Student: The target is a fumarate reductase/succinate dehydrogenase flavoprotein-like C-terminal domain-containing protein from a Deltaproteobacteria bacterium: MLQQRLQKIMDEYVGGVGTWYMTSKYMLEEGFYYLGLLKEDSYHMCAENLHELLRAWENFHRILAGEAHARHIHFREETRYPGYYYRGDFLAIDDENWKCFVNSTYDKETGEWNVFKREYHQLIP

The starting design is a 67-residue minibinder: GRLFTFKGREILLYPLGPRKFLVVVQKDPRIKTPFTEKDARELERRVRRDLGDDDLEITVIEMNPPN

Structure prediction before any mutation:
């Protein structure tokens, strides 16, 4: 149930076969709303035994991983790998701004994401 | 986003905002005739009519099929 809802949200708002792997800021921000509702629902899952508790924990972390993916795509305003995904609002590669790593952290207490750029490093001087 | 066909080509209607849309025409190597600027204007009119809004901001692009 929750896993199927997650897949539908990701396909519709973050990019899937039915959208030719296309997404945009507008759709991603709608997706954040639904991912938030799904995450809230996962907090209210009841577990009557250890197997149900483990399944609930796995569902929560899958939802969180999906949200991380969406927030990275939202942050990186370019289309670096055409054929695999598209930011429909930023169809070009933008080496001036986005030739870099993107990293994130999630604060479980506040529910806040921090997404940031990290420069490439030369391995051999 | 909404999938449909227009003049034998697959089309993705994709929202970039509440009144802003990207209309993606998939290139089909089996179709020898080009997708012309006239065709693009007809497609824009169809989208505006289908959505009931004459003032939509529409960008039409062509894309190769995914690999």
């Amino acid at each position: 149930m929750l896993q199927q809802r997650l897949q539908k949200i990701m396909d519709e708002y973050v990019g899937g076969v039915g959208t030719w792997y296309m997404t945009s800021k507008y759709m991603l921000e709608e997706g954040f709303y639904y991912l938030g509702l799904l995450k809230e629902d996962s907090y209210h899952m009841c577990a009557e035994n250890l197997h149900e508790l483990l399944r609930a924990w796995e569902n929560f972390h899958r939802i969180l991983a999906g949200e991380a993916h969406a927030r990275h795509i939202h942050f990186r305003e370019e289309t670096r790998y055409p054929g695999y995904y598209y930011r429909g609002d930023f169809l070009a590669i933008d080496d001036e701004n986005w030739k870099c790593f993107v990293n994130s952290t999630y604060d479980k207490e506040t529910g806040e994401w921090n997404v940031f750029k990290r420069e490439y490093h030369q391995l051999i001087p | 986003g909404r999938l449909f066909t227009f003049k034998g080509r697959e089309i993705l209607l994709y929202p970039l905002g509440p009144r802003k849309f990207l209309v993606v025409v998939q290139k089909d190597p089996r179709i020898k005739t080009p997708f012309t600027e006239k065709d693009a204007r007809e497609l824009e009119r169809r989208v505006r009519r289908d959505l009931g809004d004459d003032d939509l901001e529409i960008t039409v692009i062509e894309m190769n099929p995914p690999n």

How does it sit?

Tutor: Its strands lie against a site made mostly of loops. Binder Leu3, Glu10, Leu12, Val24 and Gln26 gather around target Trp20, while Tyr14, Leu22 and Met63 meet target Met22. Further along, binder Pro15 and Pro18 rest on the target's helical Tyr26, and Leu16 lies against target Gly88 and Asp89. All structures and outcomes here are computed rather than measured, so every verdict on binding is a prediction.

Student: With that design as the reference, what does Gln26Arg do? The glutamine, in the binder's third strand, touches target Trp20.

Tutor: It is predicted to be tolerated, with no real change. Arginine keeps the contact, and binder Met63 now reaches Trp20 too. Both glutamine and arginine can probably lay their methylene groups against the indole ring.

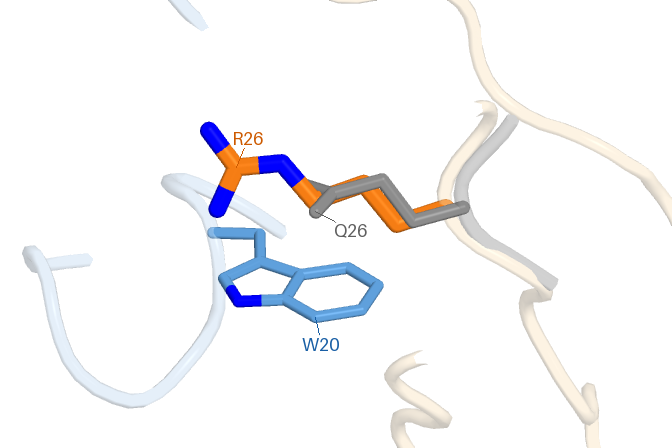
Gln26Arg beside target Trp20, with the old side chain in gray, the new one in orange and target residues in blue. Only one of the repeated predictions is pictured each time, with dashes for its possible hydrogen bonds; the text goes by what most predictions agree on, which may be fewer bonds.

Student: What about Leu16Ile, Leu22His and Gln26Trp together? Leu16 touches target Gly88 and Asp89, Leu22 touches target Met22 and Gly88, and Gln26 touches target Trp20.

Tutor: This variant is predicted to be severely damaging, and the binder has no reliable placement. Altered branching, a polar ring and extra bulk could each disturb the fit, but their effects cannot be separated.

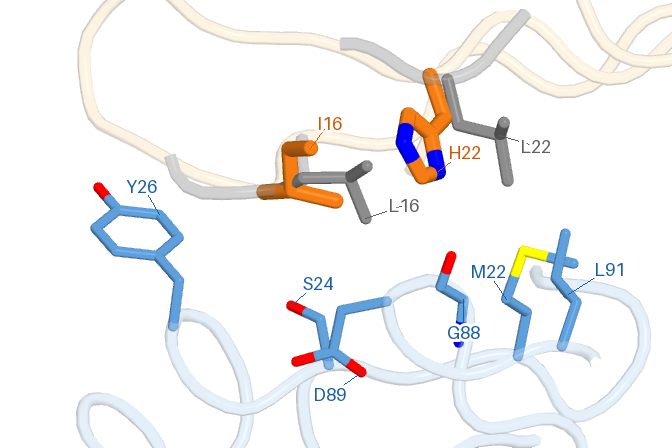
Leu16Ile and Leu22His with target Met22, Ser24, Tyr26, Gly88, Asp89 and Leu91.

Student: Pro18, in a binder loop, rests on target Tyr26. How does Pro18Tyr fare?

Tutor: The mutation is predicted to be damaging. The pose becomes uncertain, so contacts offer no explanation. Proline may both stiffen the loop and present a compact surface to the aromatic ring.

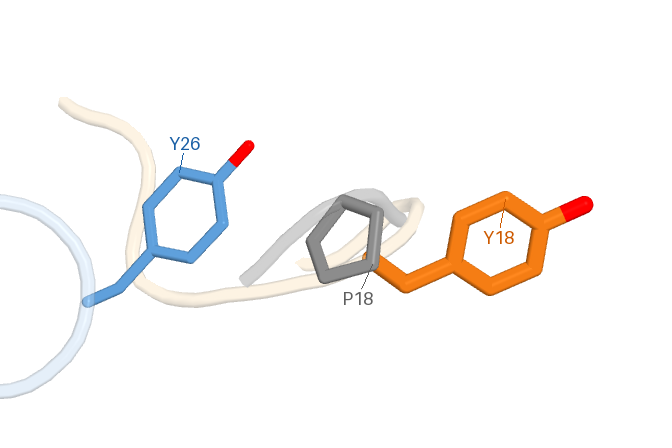
Pro18Tyr next to target Tyr26.

Student: And Leu3Lys, in the first strand, where leucine lies against target Gly18 and Trp20?

Tutor: Predicted binding stays about level, so it is tolerated. Lysine still leans on Trp20 and forms a hydrogen bond to the Gly18 backbone, perhaps making up for the lost hydrophobic surface. The starting design remains the reference.

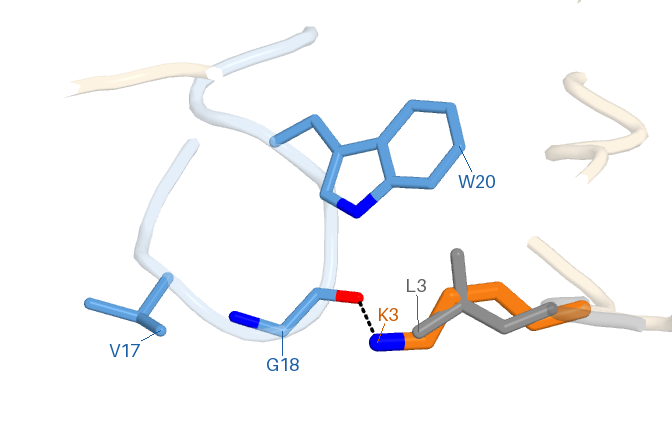
Leu3Lys near target Val17, Gly18 and Trp20.

Student: Suppose Leu3Met comes with Leu12Ile and Leu22Pro. Leu3 touches target Gly18 and Trp20, Leu12 target Thr19 and Trp20, and Leu22 target Met22 and Gly88.

Tutor: That combination is predicted to be heavily damaging, leaving no dependable pose. Proline lacks the backbone NH that strands pair through, which makes it a suspect, though the other mutations may contribute.

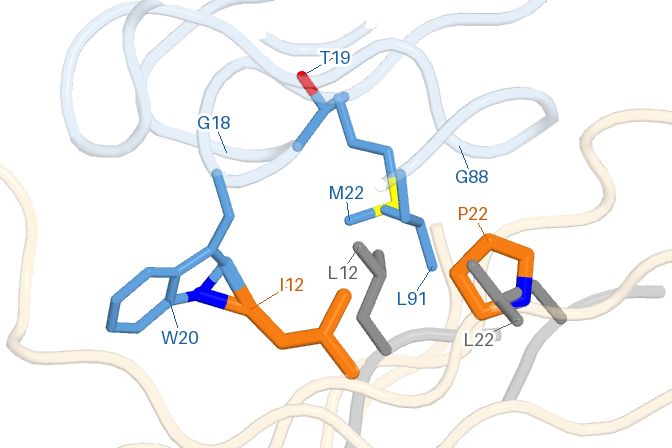
Leu22Pro and Leu12Ile with target Gly18, Thr19, Trp20, Met22, Gly88 and Leu91.

Student: Tyr14, in the second strand, contacts target Thr19, Met22, Thr23 and Met27 and hydrogen-bonds to the Met22 backbone. What happens with Tyr14Leu?

Tutor: It is predicted to be advantageous, and this variant becomes the reference. Leucine keeps only Met22 and Thr23, without the hydrogen bond. Binder Leu16 also loses target Gly88, and binder Leu22 loses target Met22. Those losses don't explain a gain, but a smaller aliphatic side chain may sit more comfortably against this loop.

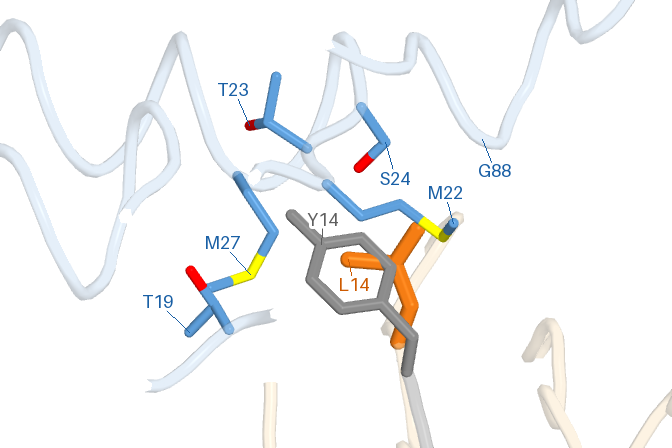
Tyr14Leu among target Thr19, Met22, Thr23, Ser24, Met27 and Gly88.

Student: Binder Leu16 now touches just target Asp89. What does Leu16Glu do?

Tutor: The prediction is that it is damaging. Glutamate still meets Asp89, and binder Leu14 picks up target Ser24 and Gly88, but placing one carboxylate beside another probably brings repulsion.

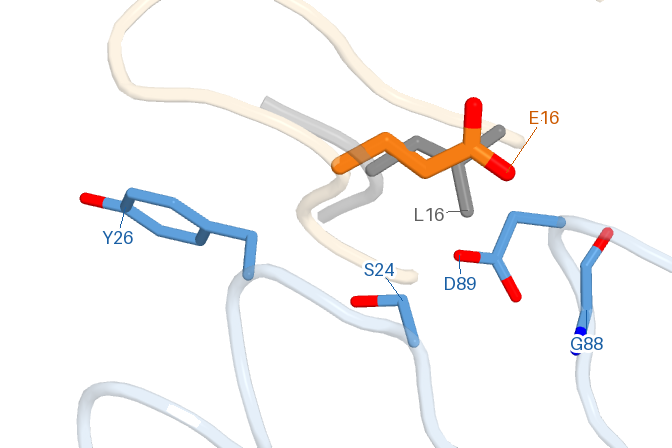
Leu16Glu with target Ser24, Tyr26, Gly88 and Asp89.

Student: In the reference, Met63 on the fourth strand touches target Trp20, Met22 and Tyr86. How about Met63Phe?

Tutor: It is predicted to be tolerated, leaving things much as they were. Phenylalanine holds Met22 and Tyr86 but gives up Trp20, while binder Leu14 gains target Ser24 and Gly88. This greasy patch seems to accept a ring as readily as a flexible chain.

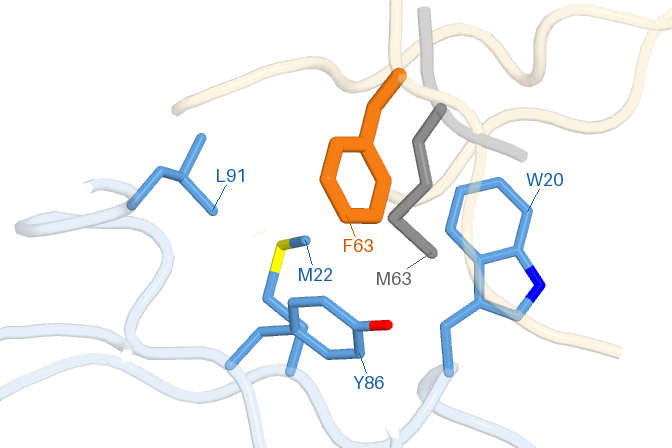
Met63Phe against target Trp20, Met22, Tyr86 and Leu91.

Student: Take Glu10Leu, Pro15Val and Gly17Arg, all in the second strand. Glu10 touches target Trp20. Pro15 contacts target Tyr26 and Met27, with a backbone hydrogen bond to Ser24, and Gly17 only grazes Tyr26.

Tutor: Together they are predicted to be very damaging, and no convincing complex emerges. Replacing a proline and a glycine could reshape the backbone facing the target's helix, though no mutation can be singled out.

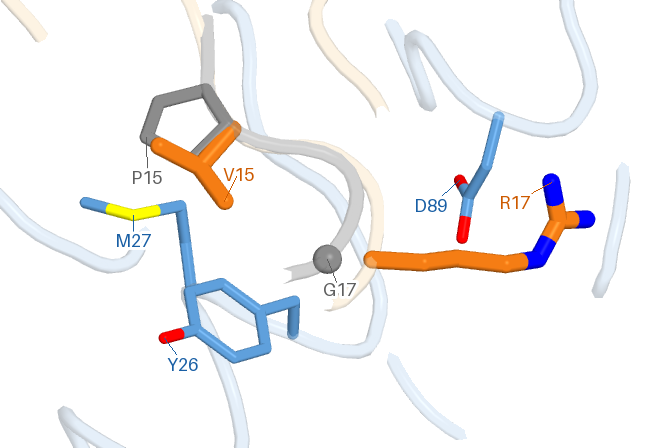
Pro15Val and Gly17Arg laid onto the reference pose, with target Tyr26, Met27 and Asp89.

Student: Back at binder Met63, with its contacts to target Trp20, Met22 and Tyr86, what of Met63Ile?

Tutor: This mutation is predicted to be tolerated, with little difference either way. Isoleucine reaches only Met22, but binder Leu16 regains target Gly88 and binder Ile61 meets target Leu91. Every side chain seen here touches Met22, suggesting that a hydrophobic contact matters more than its exact shape.

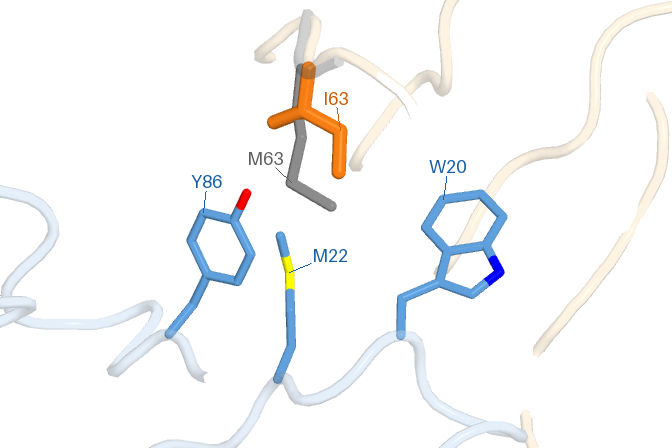
Met63Ile near target Trp20, Met22 and Tyr86.

Student: Pro66, in the binder's tail, lies on target Trp20 and Tyr21. What about Pro66Met?

Tutor: Neither gain nor loss is expected, so it is tolerated. Methionine keeps Trp20 and trades Tyr21 for Tyr86, and one aromatic partner is apparently as good as the other.

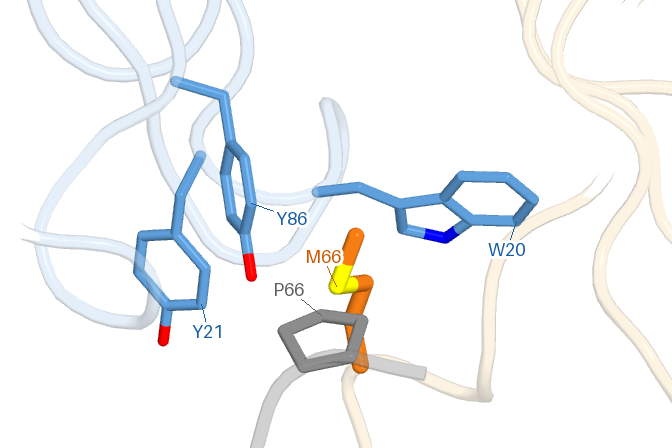
Pro66Met with target Trp20, Tyr21 and Tyr86.

Student: The reference still has Leu3 against target Gly18 and Trp20. How does Leu3Gln compare?

Tutor: It is predicted to be tolerated, about even with leucine. Glutamine lets go of Trp20 but hydrogen-bonds to the Gly18 backbone, as lysine does. A polar bond seems a fair exchange for packing here.

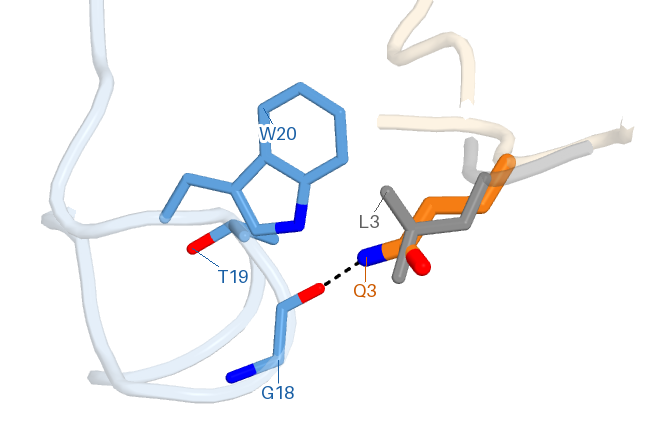
Leu3Gln beside target Gly18, Thr19 and Trp20.

Student: What if Leu16, next to target Asp89, undergoes Leu16Tyr?

Tutor: That is predicted to be strongly damaging. Tyrosine merely brushes target Ser24, Tyr26 and Asp89, so its ring may be too bulky to settle between them. With the glutamate result, this suggests a preference for a moderate, uncharged side chain.

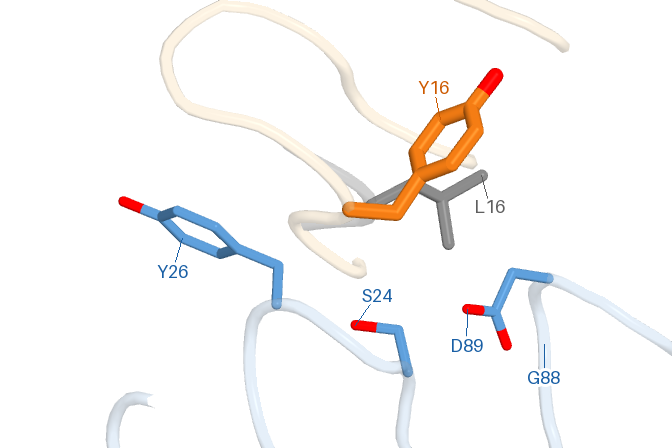
Leu16Tyr among target Ser24, Tyr26, Gly88 and Asp89.

Student: Pro65, in the tail, has no lasting contact with the target. What does Pro65Val do?

Tutor: The mutation is predicted to be advantageous, and it joins Leu14 in the reference. Valine settles against target Trp20, and binder Leu14 gains target Gly88. Removing the proline may free the tail to cover more of the indole with a hydrophobic group.

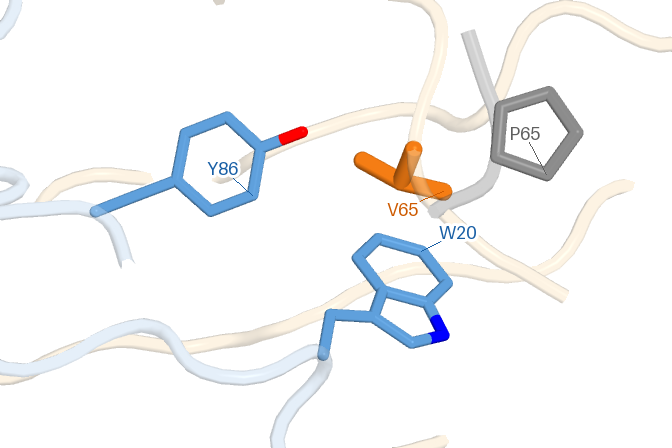
Pro65Val near target Trp20 and Tyr86.

Student: Consider Pro15Leu, Leu16Ala and Val65Leu. Pro15 meets target Ser24, Tyr26 and Met27, Leu16 meets target Asp89, and Val65 meets target Trp20.

Tutor: A large loss is predicted, making the set damaging, and the binder's position becomes unclear. Both variants that replace Pro15 fare badly, hinting that it matters, but each carries other mutations.

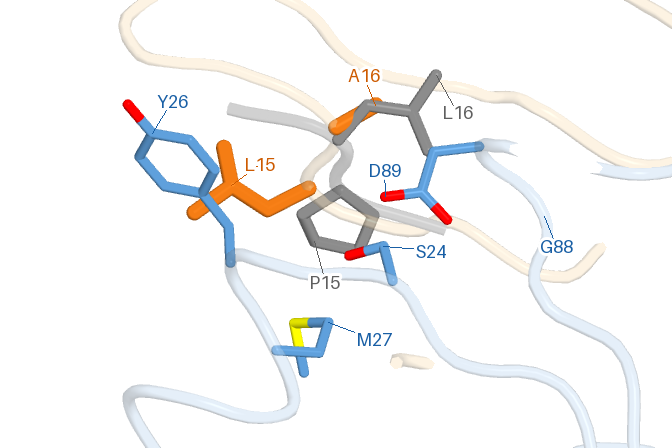
Pro15Leu and Leu16Ala with target Ser24, Tyr26, Met27, Gly88 and Asp89.

Student: And Leu3Lys with Glu10Arg and Ile11Val? Leu3 touches target Gly18 and Trp20, Glu10 touches Trp20, and Ile11 scarcely reaches it.

Tutor: This variant is predicted to be advantageous, and all its mutations enter the reference. Lys3 keeps leucine's contacts and hydrogen-bonds to the Gly18 backbone, Arg10 lies on Trp20, and Val11 stays marginal. The binder's unchanged Arg2 now forms a salt bridge with target Glu12 and a hydrogen bond to its backbone. Added positive charge may suit that acidic neighbor, and cations pair well with indole rings. Still, Leu3Lys alone is neutral on the starting design, and no single mutation can take the credit.

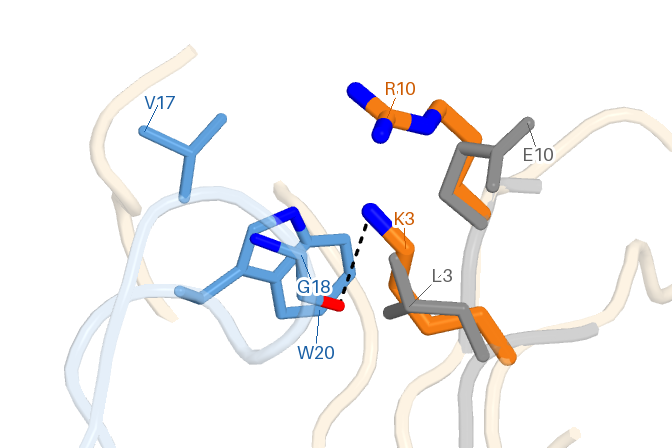
Leu3Lys and Glu10Arg with target Val17, Gly18 and Trp20.

Student: Binder Leu12, in the second strand, now touches target Thr19, Trp20 and Met22. How does Leu12Ile do alone?

Tutor: It is predicted to be damaging. Isoleucine keeps Thr19 and Trp20 but misses Met22, and binder Lys3 loses both its hydrogen bond to Gly18 and its contact with Trp20. Branching closer to the backbone probably shortens the reach and unsettles the neighboring strand.

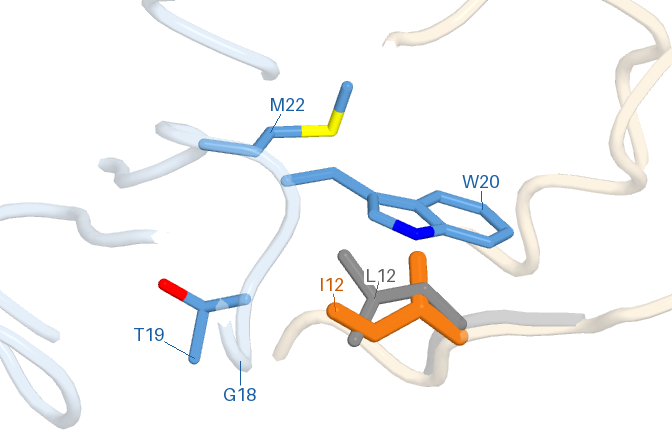
Leu12Ile against target Gly18, Thr19, Trp20 and Met22.

Student: Which design comes out best overall?

Tutor: The one carrying Leu3Lys, Glu10Arg, Ile11Val, Tyr14Leu and Pro65Val. It is predicted to bind far better than the starting design, with a confidently modeled interface.

Its sequence is: GRKFTFKGRRVLLLPLGPRKFLVVVQKDPRIKTPFTEKDARELERRVRRDLGDDDLEITVIEMNVPN

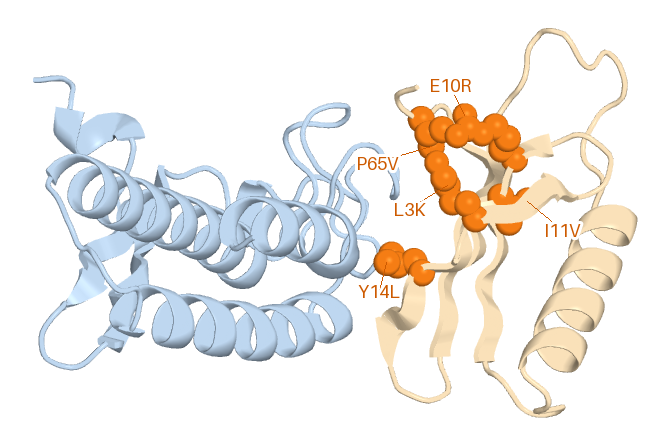
The whole final complex, with the target in pale blue, the binder in pale orange and side chains that differ from the start as orange spheres.

Student: So what does this target want from a binder?

Tutor: The predictions favor surrounding target Trp20 and Met22 with well-fitted side chains. That means leucine at binder position 12, leucine over tyrosine at 14, valine over proline at 65, and a hydrophobic residue at 63, where methionine, phenylalanine and isoleucine all serve. Binder Val24 also touches both target residues, though it is never varied.

Binder positions 3, 26 and 66 allow some choice. Lys3, Arg10 and Val11 are favored as a group, with binder Arg2 reaching target Glu12. Toward target Tyr26 and Asp89, the predictions favor keeping binder Pro18 and Leu16. Keeping Pro15 and Leu22 also looks prudent, though that rests on combined mutations.

They disfavor isoleucine at binder position 12, an acid or a bulky ring at 16, and tyrosine at 18. Across this site, fit appears to matter more than how many target residues a side chain touches.